# Designing a minibinder against a putative pterin-4-alpha-carbinolamine dehydratase

The target is a putative pterin-4-alpha-carbinolamine dehydratase from a Gammaproteobacteria bacterium.

Target sequence: MMSNFAKKQCEAKTSLLTDDEINSHLKEISSEWQLAEDSKSISRSFKFKNYYETMSFVNVVAMVAHQQDHHPEIIINYNTCRVEFSTHSVGGLSLNDFICAARVDGTLNI

Starting binder sequence: SSKFIIKMLYIFAKLFSQIYDNDALDEFKEMIKKGFNKKTAIEFLKKMYKKIKKYDDKMLIAAINFISNIFKMLEEENQ

Folding the sequences together gives this model.
């Protein structure tokens, strides 16, 4: 089931989320997303059969980032990648991070 | 596997058609109607490459890399 966040659009004008908002939004995305200890980013690791499957997924994530004009950090290994969202302009997490996390979740559910 | 490839091609076609308001998703659906195999997948990818060349956009790099990776996966399906 796709969350309501996956239907939303990232916006350039955004604000830093409160801890209560972060905790609420975490419930709307995959439980595999992990909040950083400093509460300034969320990340999820994905595992694949081989490097070609990994890179195919990475390029799909890149297309989501381009579409939303909100870009993650991506760490790529042979058969895994870690996707991390944060919002530099607000110094932590914004609604955009959760929108993009939900959209990434949706790429694997079809 | 073919199931993963079909999923990735669908996602690519959907995103590409949404971003540029083109018929990439319709082309994907036409490929599925013809039957998914190496030949029809390659024909689809060639059509997507031609569409990509029409745009002057940084996403072009990600789309070209996606296409290249799918070609590699199709080559491995025969091994």
């Amino acid at each position: 089931m796709m969350s309501n966040f996956a239907k939303k659009q990232c916006e350039a004008k955004t604000s830093l989320l409160t801890d209560d908002e972060i905790n609420s939004h975490l419930k709307e995305i995959s439980s595999e997303w992990q909040l950083a200890e400093d509460s300034k980013s969320i990340s999820r690791s994905f595992k694949f059969k081989n490097y070609y499957e990994t890179m195919s997924f990475v390029n799909v994530v890149a297309m989501v980032a381009h579409q939303q004009d909100h870009h993650p950090e991506i760490i790529i290994n042979y058969n895994t990648c870690r996707v991390e969202f944060s919002t530099h302009s607000v110094g932590g997490l914004s609604l955009n991070d959760f929108i993009c996390a939900a959209r990434v979740d949706g790429t694997l559910n079809i | 596997s073919s199931k993963f490839i079909i999923k990735m091609l669908y996602i690519f076609a959907k995103l590409f058609s949404q971003i540029y308001d083109n018929d990439a998703l319709d082309e994907f659906k036409e490929m599925i109607k013809k039957g998914f195999n190496k030949k029809t997948a390659i024909e689809f990818l060639k059509k997507m490459y031609k569409k990509i060349k029409k745009y002057d956009d940084k996403m072009l790099i990600a789309a070209i890399n996606f296409i290249s990776n799918i070609f590699k996966m199709l080559e491995e399906e025969n091994q």

All structures and binding outcomes here are computed, not measured.

## Design 1: position 58

Q: What happens if we change the binder's lysine 58 to glycine?

A: The design is predicted to bind worse than the start. Lys58, in helix 4, has no steady target contact, and the variant has no reliable pose. Glycine may weaken the helix, an effect that contacts would not reveal.

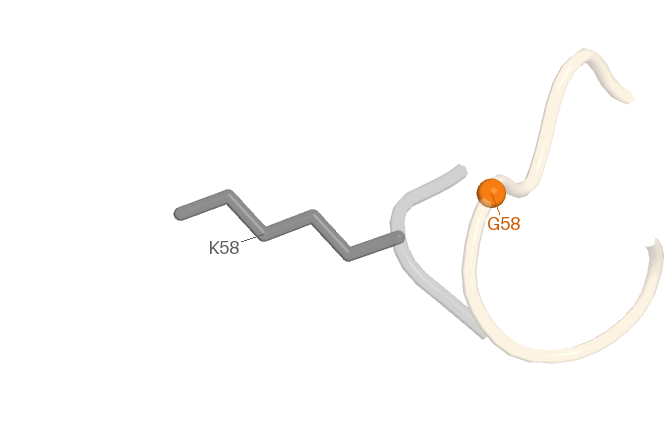
Lysine 58 to glycine, with no target residue near enough to draw; close-ups show old side chains gray, new ones orange and target residues blue. These views use one predicted model apiece and draw its polar contacts as dashes; a bond that most other predictions lack is treated as absent in the text.

## Design 2: position 18

Q: What about the binder's glutamine 18 to leucine, in helix 1?

A: Predicted binding is worse. Gln18 only grazes the target's Gln67, and with leucine the binder's placement becomes uncertain. A nonpolar side chain may be a poor neighbor for that amide.

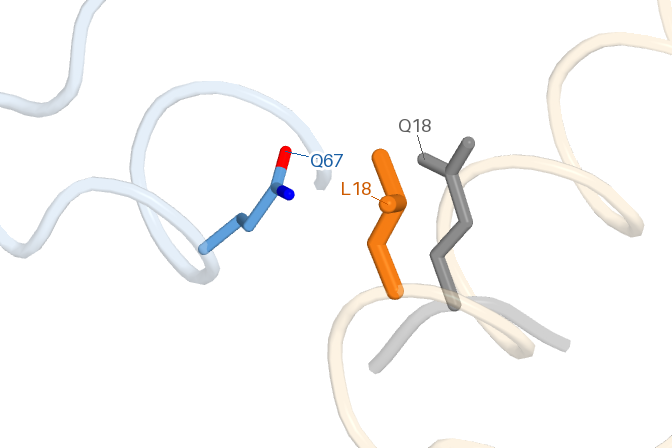
Glutamine 18 to leucine, with target Gln67.

## Design 3: positions 12 and 76

Q: Suppose we combine phenylalanine 12 to methionine with glutamate 76 to histidine?

A: The pair is predicted to bind worse. The binder's Phe12 originally rests on target Met63, and its Glu76 on target Tyr52. No dependable pose emerges afterward, and this design cannot separate the two effects.

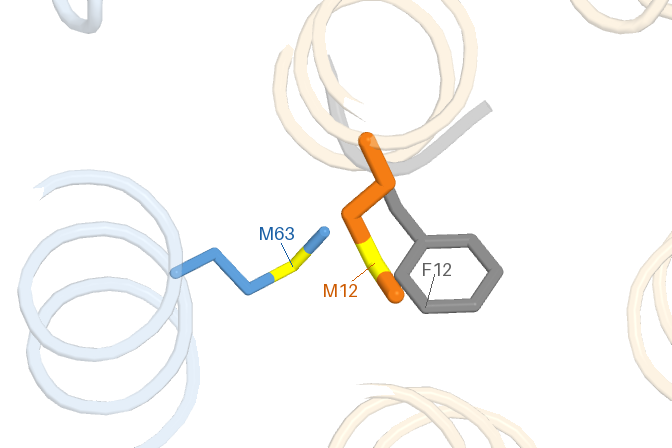
Phenylalanine 12 to methionine, with target Met63.

## Design 4: position 12

Q: How does phenylalanine 12 to methionine fare alone?

A: It is also predicted to bind worse, again without a trustworthy pose. This helix 1 substitution is therefore unfavorable by itself. A flat, rigid ring probably covers the target's Met63 better than a flexible chain.

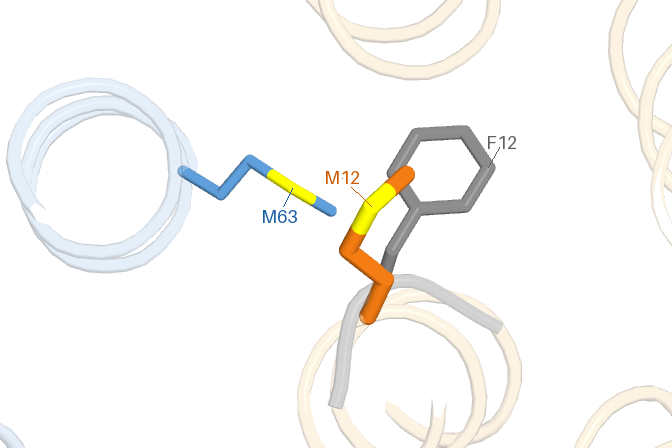
Phenylalanine 12 to methionine alone, with target Met63.

## Design 5: position 59

Q: What follows from methionine 59 to phenylalanine, in helix 4?

A: The design is predicted to bind far better. Met59 lies against the target's Met63 and His66; phenylalanine keeps both contacts and adds Ala62. The broader ring seems to cover this largely nonpolar patch more fully. This becomes the best design so far, and Phe59 is carried forward.

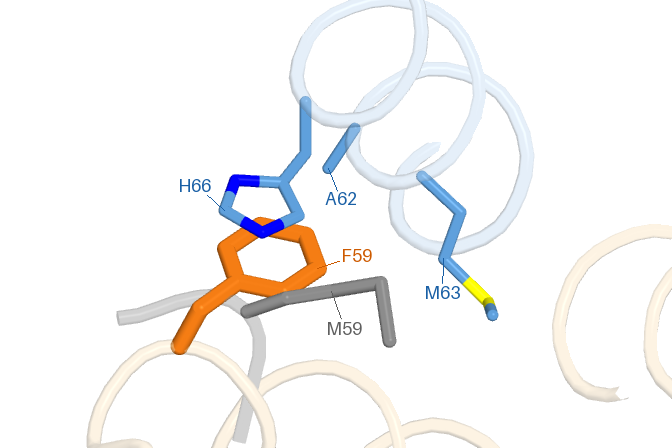
Methionine 59 to phenylalanine, with target Ala62, Met63 and His66.

## Design 6: position 76

Q: What if we reverse a charge in helix 4, changing glutamate 76 to arginine?

A: Binding is predicted to be worse than for the best design so far. Both side chains lean on the target's Tyr52, so contacts do not explain the loss. Positive charge or extra length may be unwelcome here.

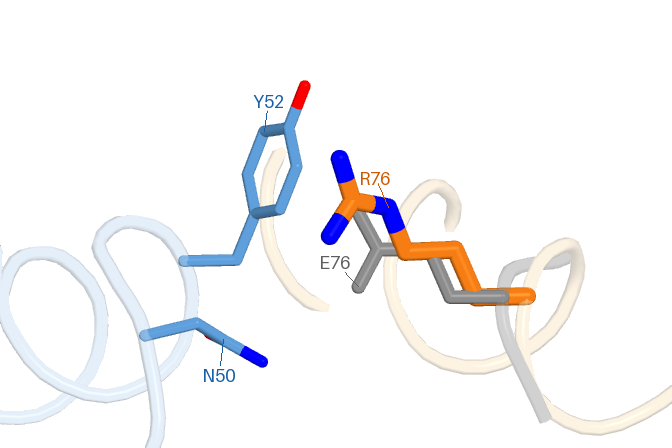
Glutamate 76 to arginine, with target Asn50 and Tyr52.

## Design 7: position 66

Q: How does the binder respond to phenylalanine 66 to isoleucine?

A: It is predicted to bind far worse. Phe66 reaches from helix 4 to the target's Ser56 and Val60, whereas the isoleucine variant cannot be placed reliably. Being hydrophobic is apparently insufficient; the ring's size and shape probably matter.

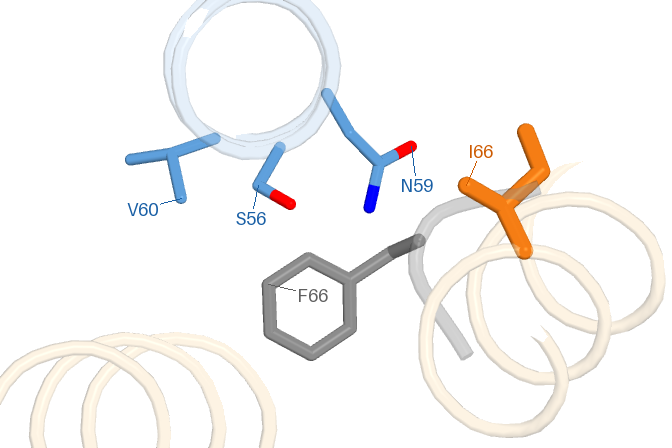
Phenylalanine 66 to isoleucine, with target Ser56, Asn59 and Val60.

## Design 8: position 20

Q: And tyrosine 20 to glutamine, in helix 1?

A: Predicted binding is much worse, with no clear pose. Tyr20 merely brushes the target's His66, which hardly accounts for so large a loss. Its ring might support the binder's own fold.

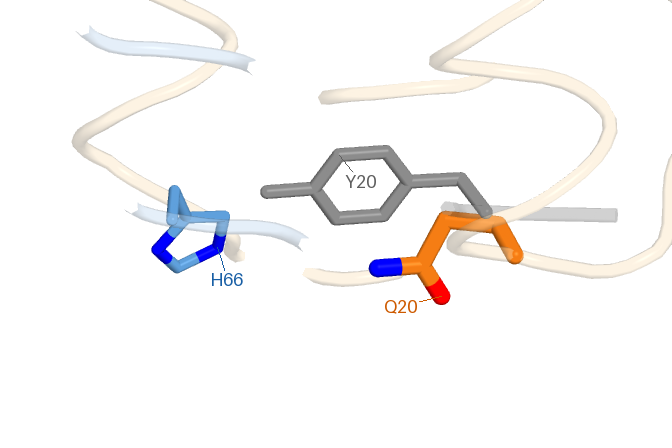
Tyrosine 20 to glutamine, with target His66.

## Design 9: position 12

Q: What does phenylalanine 12 to glutamate do?

A: This design is predicted to bind worse. Like phenylalanine, Glu12 touches the target's Met63, and it adds Val60 and a hydrogen bond to Asn59. The pose shifts, however. The binder's Phe4 gains target Phe57, its Met8 gains Val60, and its Asp57 hydrogen-bonds to His66. Meanwhile, binder Phe66 leaves target Ser56 and Val60, and binder Lys72 leaves Tyr52. The gains apparently cannot repay losing the ring and that packing.

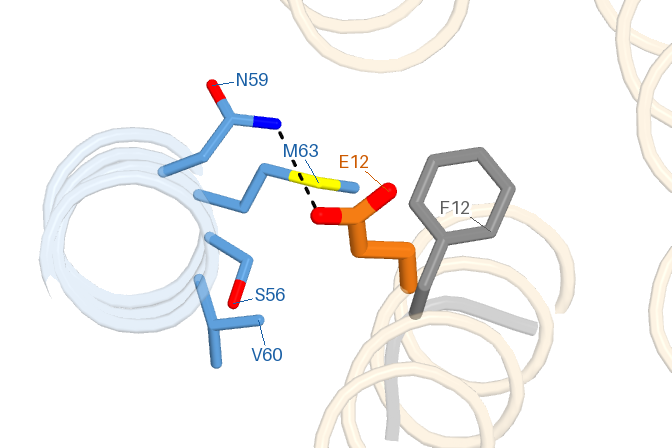
Phenylalanine 12 to glutamate, with target Ser56, Asn59, Val60 and Met63.

## Design 10: positions 70 and 73

Q: What comes of pairing isoleucine 70 to valine with methionine 73 to leucine, both in helix 4?

A: Together they are predicted to bind better. Position 70 still skims the target's Ser56, and position 73 still sits against Tyr52 and Glu53. Unchanged partners leave the gain unexplained, and neither substitution can take sole credit. Both join Phe59 in the best design so far.

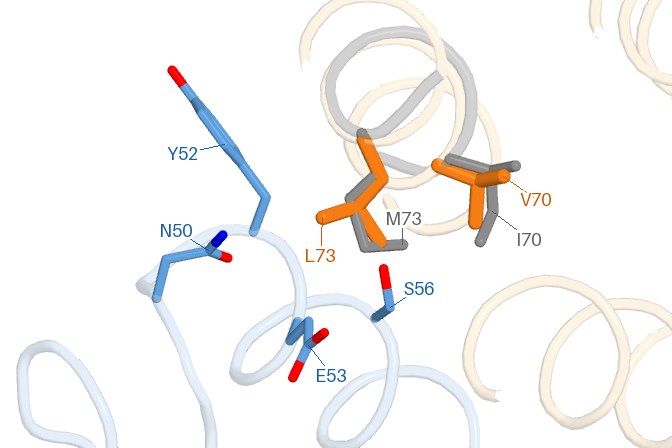
Isoleucine 70 to valine and methionine 73 to leucine, with target Asn50, Tyr52, Glu53 and Ser56.

## Design 11: position 20

Q: What about tyrosine 20 to histidine, another aromatic residue?

A: The prediction is far worse binding, with an uncertain pose replacing Tyr20's light touch on target His66. Both histidine and glutamine are smaller and more polar than tyrosine, suggesting that its large ring matters.

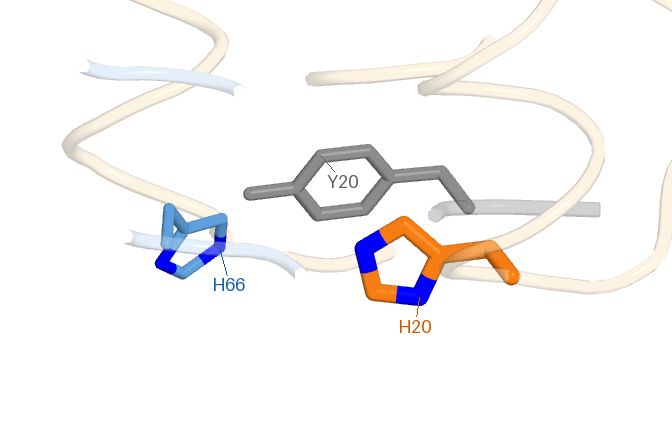
Tyrosine 20 to histidine, with target His66.

## Design 12: position 18

Q: Suppose we shorten glutamine 18 to asparagine?

A: The design is predicted to bind much worse. In the best design so far, Gln18 hydrogen-bonds to the target's Gln67. Asn18 does too, so the contacts leave the loss unexplained. Taken with leucine, this suggests that both reach and polarity count.

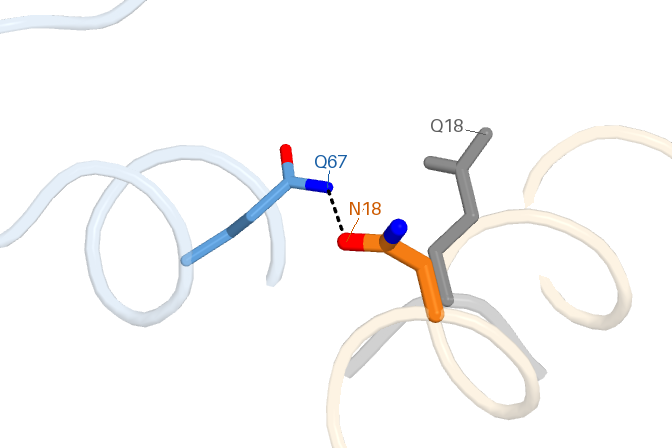
Glutamine 18 to asparagine, with target Gln67.

## Design 13: position 66

Q: What happens with phenylalanine 66 to glycine?

A: Far worse binding is predicted, and the pose is unresolved. Glycine has no side chain to lay against the target's Ser56 and Val60. As with isoleucine, the missing ring is the likely cause, and glycine may also loosen helix 4.

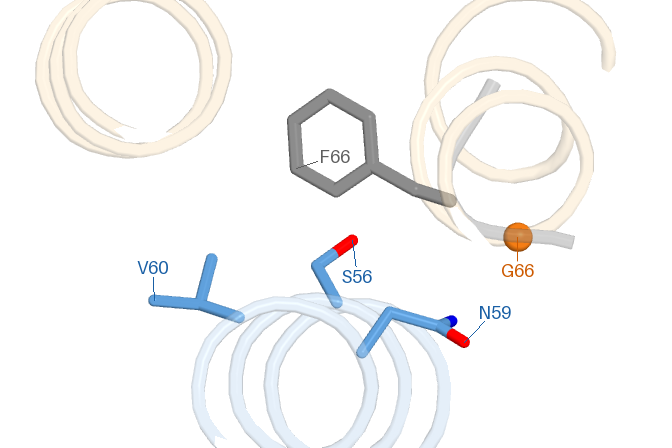
Phenylalanine 66 to glycine, with target Ser56, Asn59 and Val60.

## Design 14: position 11

Q: Where does isoleucine 11 to alanine, in helix 1, take us?

A: This design is predicted to bind far better. Ile11 contacts the target's Val60, Thr107 and Ile110, while alanine keeps only Thr107. Lost contacts do not explain a gain, but isoleucine may crowd this spot, and alanine generally favors helices. Ala11 is carried forward in the new best design so far.

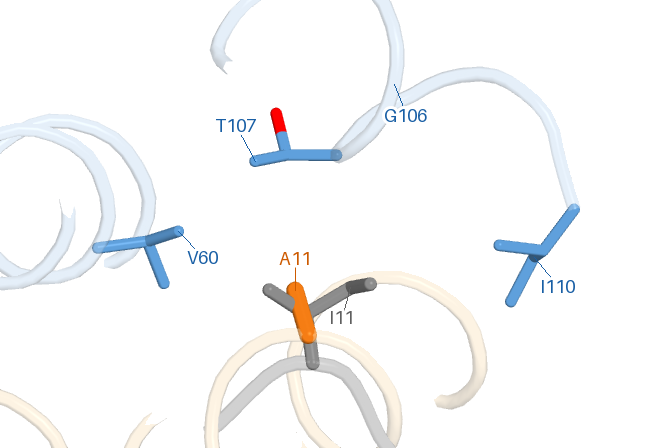
Isoleucine 11 to alanine, with target Val60, Gly106, Thr107 and Ile110.

## Design 15: position 59

Q: What if we add a hydroxyl, changing phenylalanine 59 to tyrosine?

A: Predicted binding becomes much worse. Tyr59 retains the target's His66 but loses Ala62 and Met63. Elsewhere, binder Ile19 parts from target Met63, and binder Asn69 from Tyr52. The polar tip probably keeps the ring from settling on the nonpolar patch.

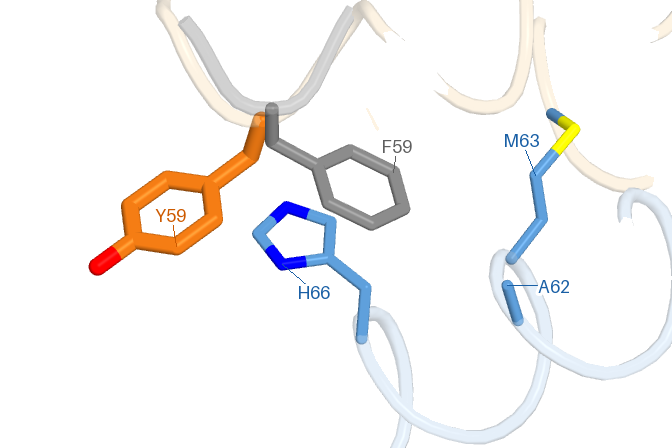
Phenylalanine 59 to tyrosine, with target Ala62, Met63 and His66.

## Design 16: position 70

Q: How does valine 70 to tyrosine fare?

A: It is predicted to bind far worse. Val70 has only marginal contact with the target's Ser56, and the tyrosine variant lacks a convincing pose. A site that accepts isoleucine and valine may have no room for a ring.

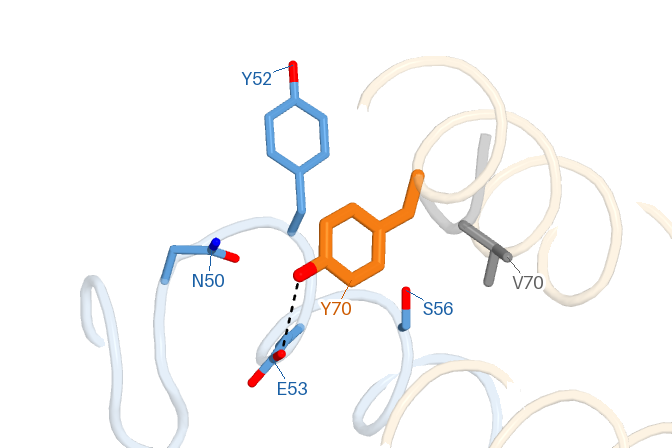
Valine 70 to tyrosine, with target Asn50, Tyr52, Glu53 and Ser56.

## Design 17: position 76

Q: And glutamate 76 to valine?

A: Predicted binding is about the same, so Glu76 stays. Glutamate rests against the target's Tyr52, which valine scarcely reaches. Neither close contact nor negative charge seems essential, although arginine is disfavored.

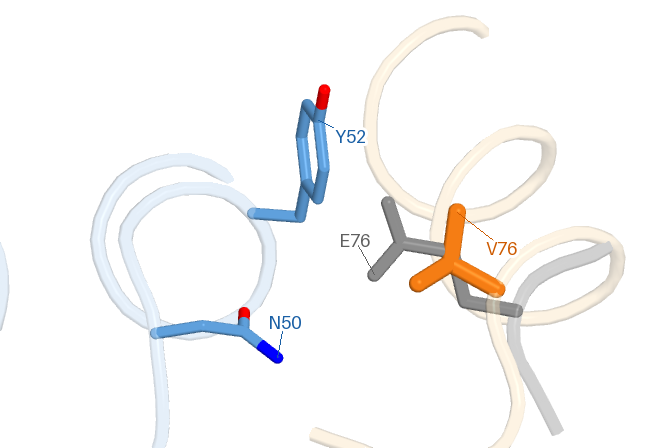
Glutamate 76 to valine, with target Asn50 and Tyr52.

## Design 18: position 66

Q: What is the effect of phenylalanine 66 to asparagine?

A: The design is predicted to bind much worse. Asn66 contacts the target's Met55 instead of Ser56 and Val60. Binder Phe4 picks up Ser56, and binder Met8 and Ala11 pick up Val60. However, binder Ile19 and Phe59 lose target Met63, and binder Asn69 loses Tyr52. All three replacements suggest that Phe66's ring helps seat the whole interface.

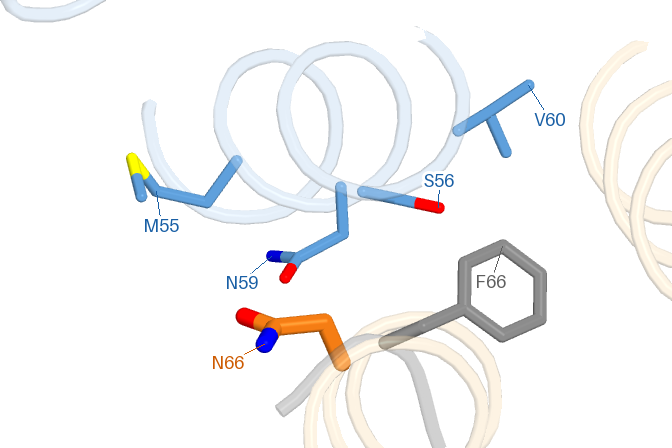
Phenylalanine 66 to asparagine, with target Met55, Ser56, Asn59 and Val60.

## The final design

Design 14 is the best overall, carrying Ala11, Phe59, Val70 and Leu73. It is predicted to bind far better than the start, with a confidently modelled interface.

Final binder sequence: SSKFIIKMLYAFAKLFSQIYDNDALDEFKEMIKKGFNKKTAIEFLKKMYKKIKKYDDKFLIAAINFISNVFKLLEEENQ

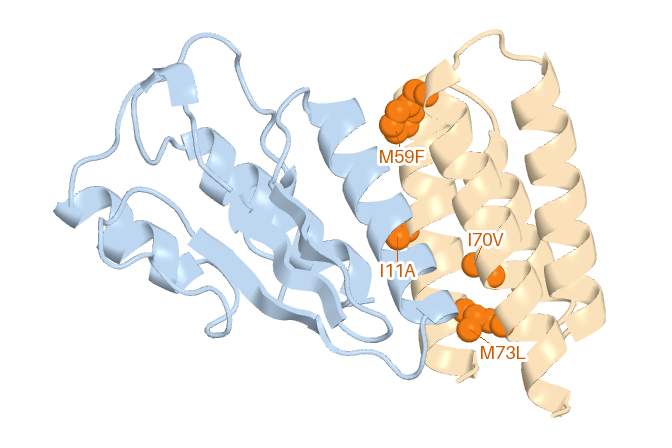
The final complex, with the target pale blue, the binder pale orange and side chains that differ from the start as orange spheres.

## What this target wants

The predictions favor mostly nonpolar packing by binder helices 1 and 4. Three phenylalanines appear central: Phe12 on the target's Met63, Phe59 on Ala62, Met63 and His66, and Phe66 on Ser56 and Val60. Binder Phe4, Met8, Tyr10, Leu15, Ile19, Asn69 and Lys72 add modelled contacts, though none is tested by substitution.

Around this core, the predictions favor small Ala11 against target Thr107, Gln18 hydrogen-bonded to target Gln67, and Tyr20 despite its slight contact. Val70 and Leu73 are favored as a pair, near the target's Tyr52, Glu53 and Ser56. Position 76 tolerates glutamate or valine.

They argue against removing the rings at binder positions 12 and 66, adding a hydroxyl at 59, or placing glycine at 58, leucine or asparagine at 18, glutamine or histidine at 20, tyrosine at 70, or arginine at 76.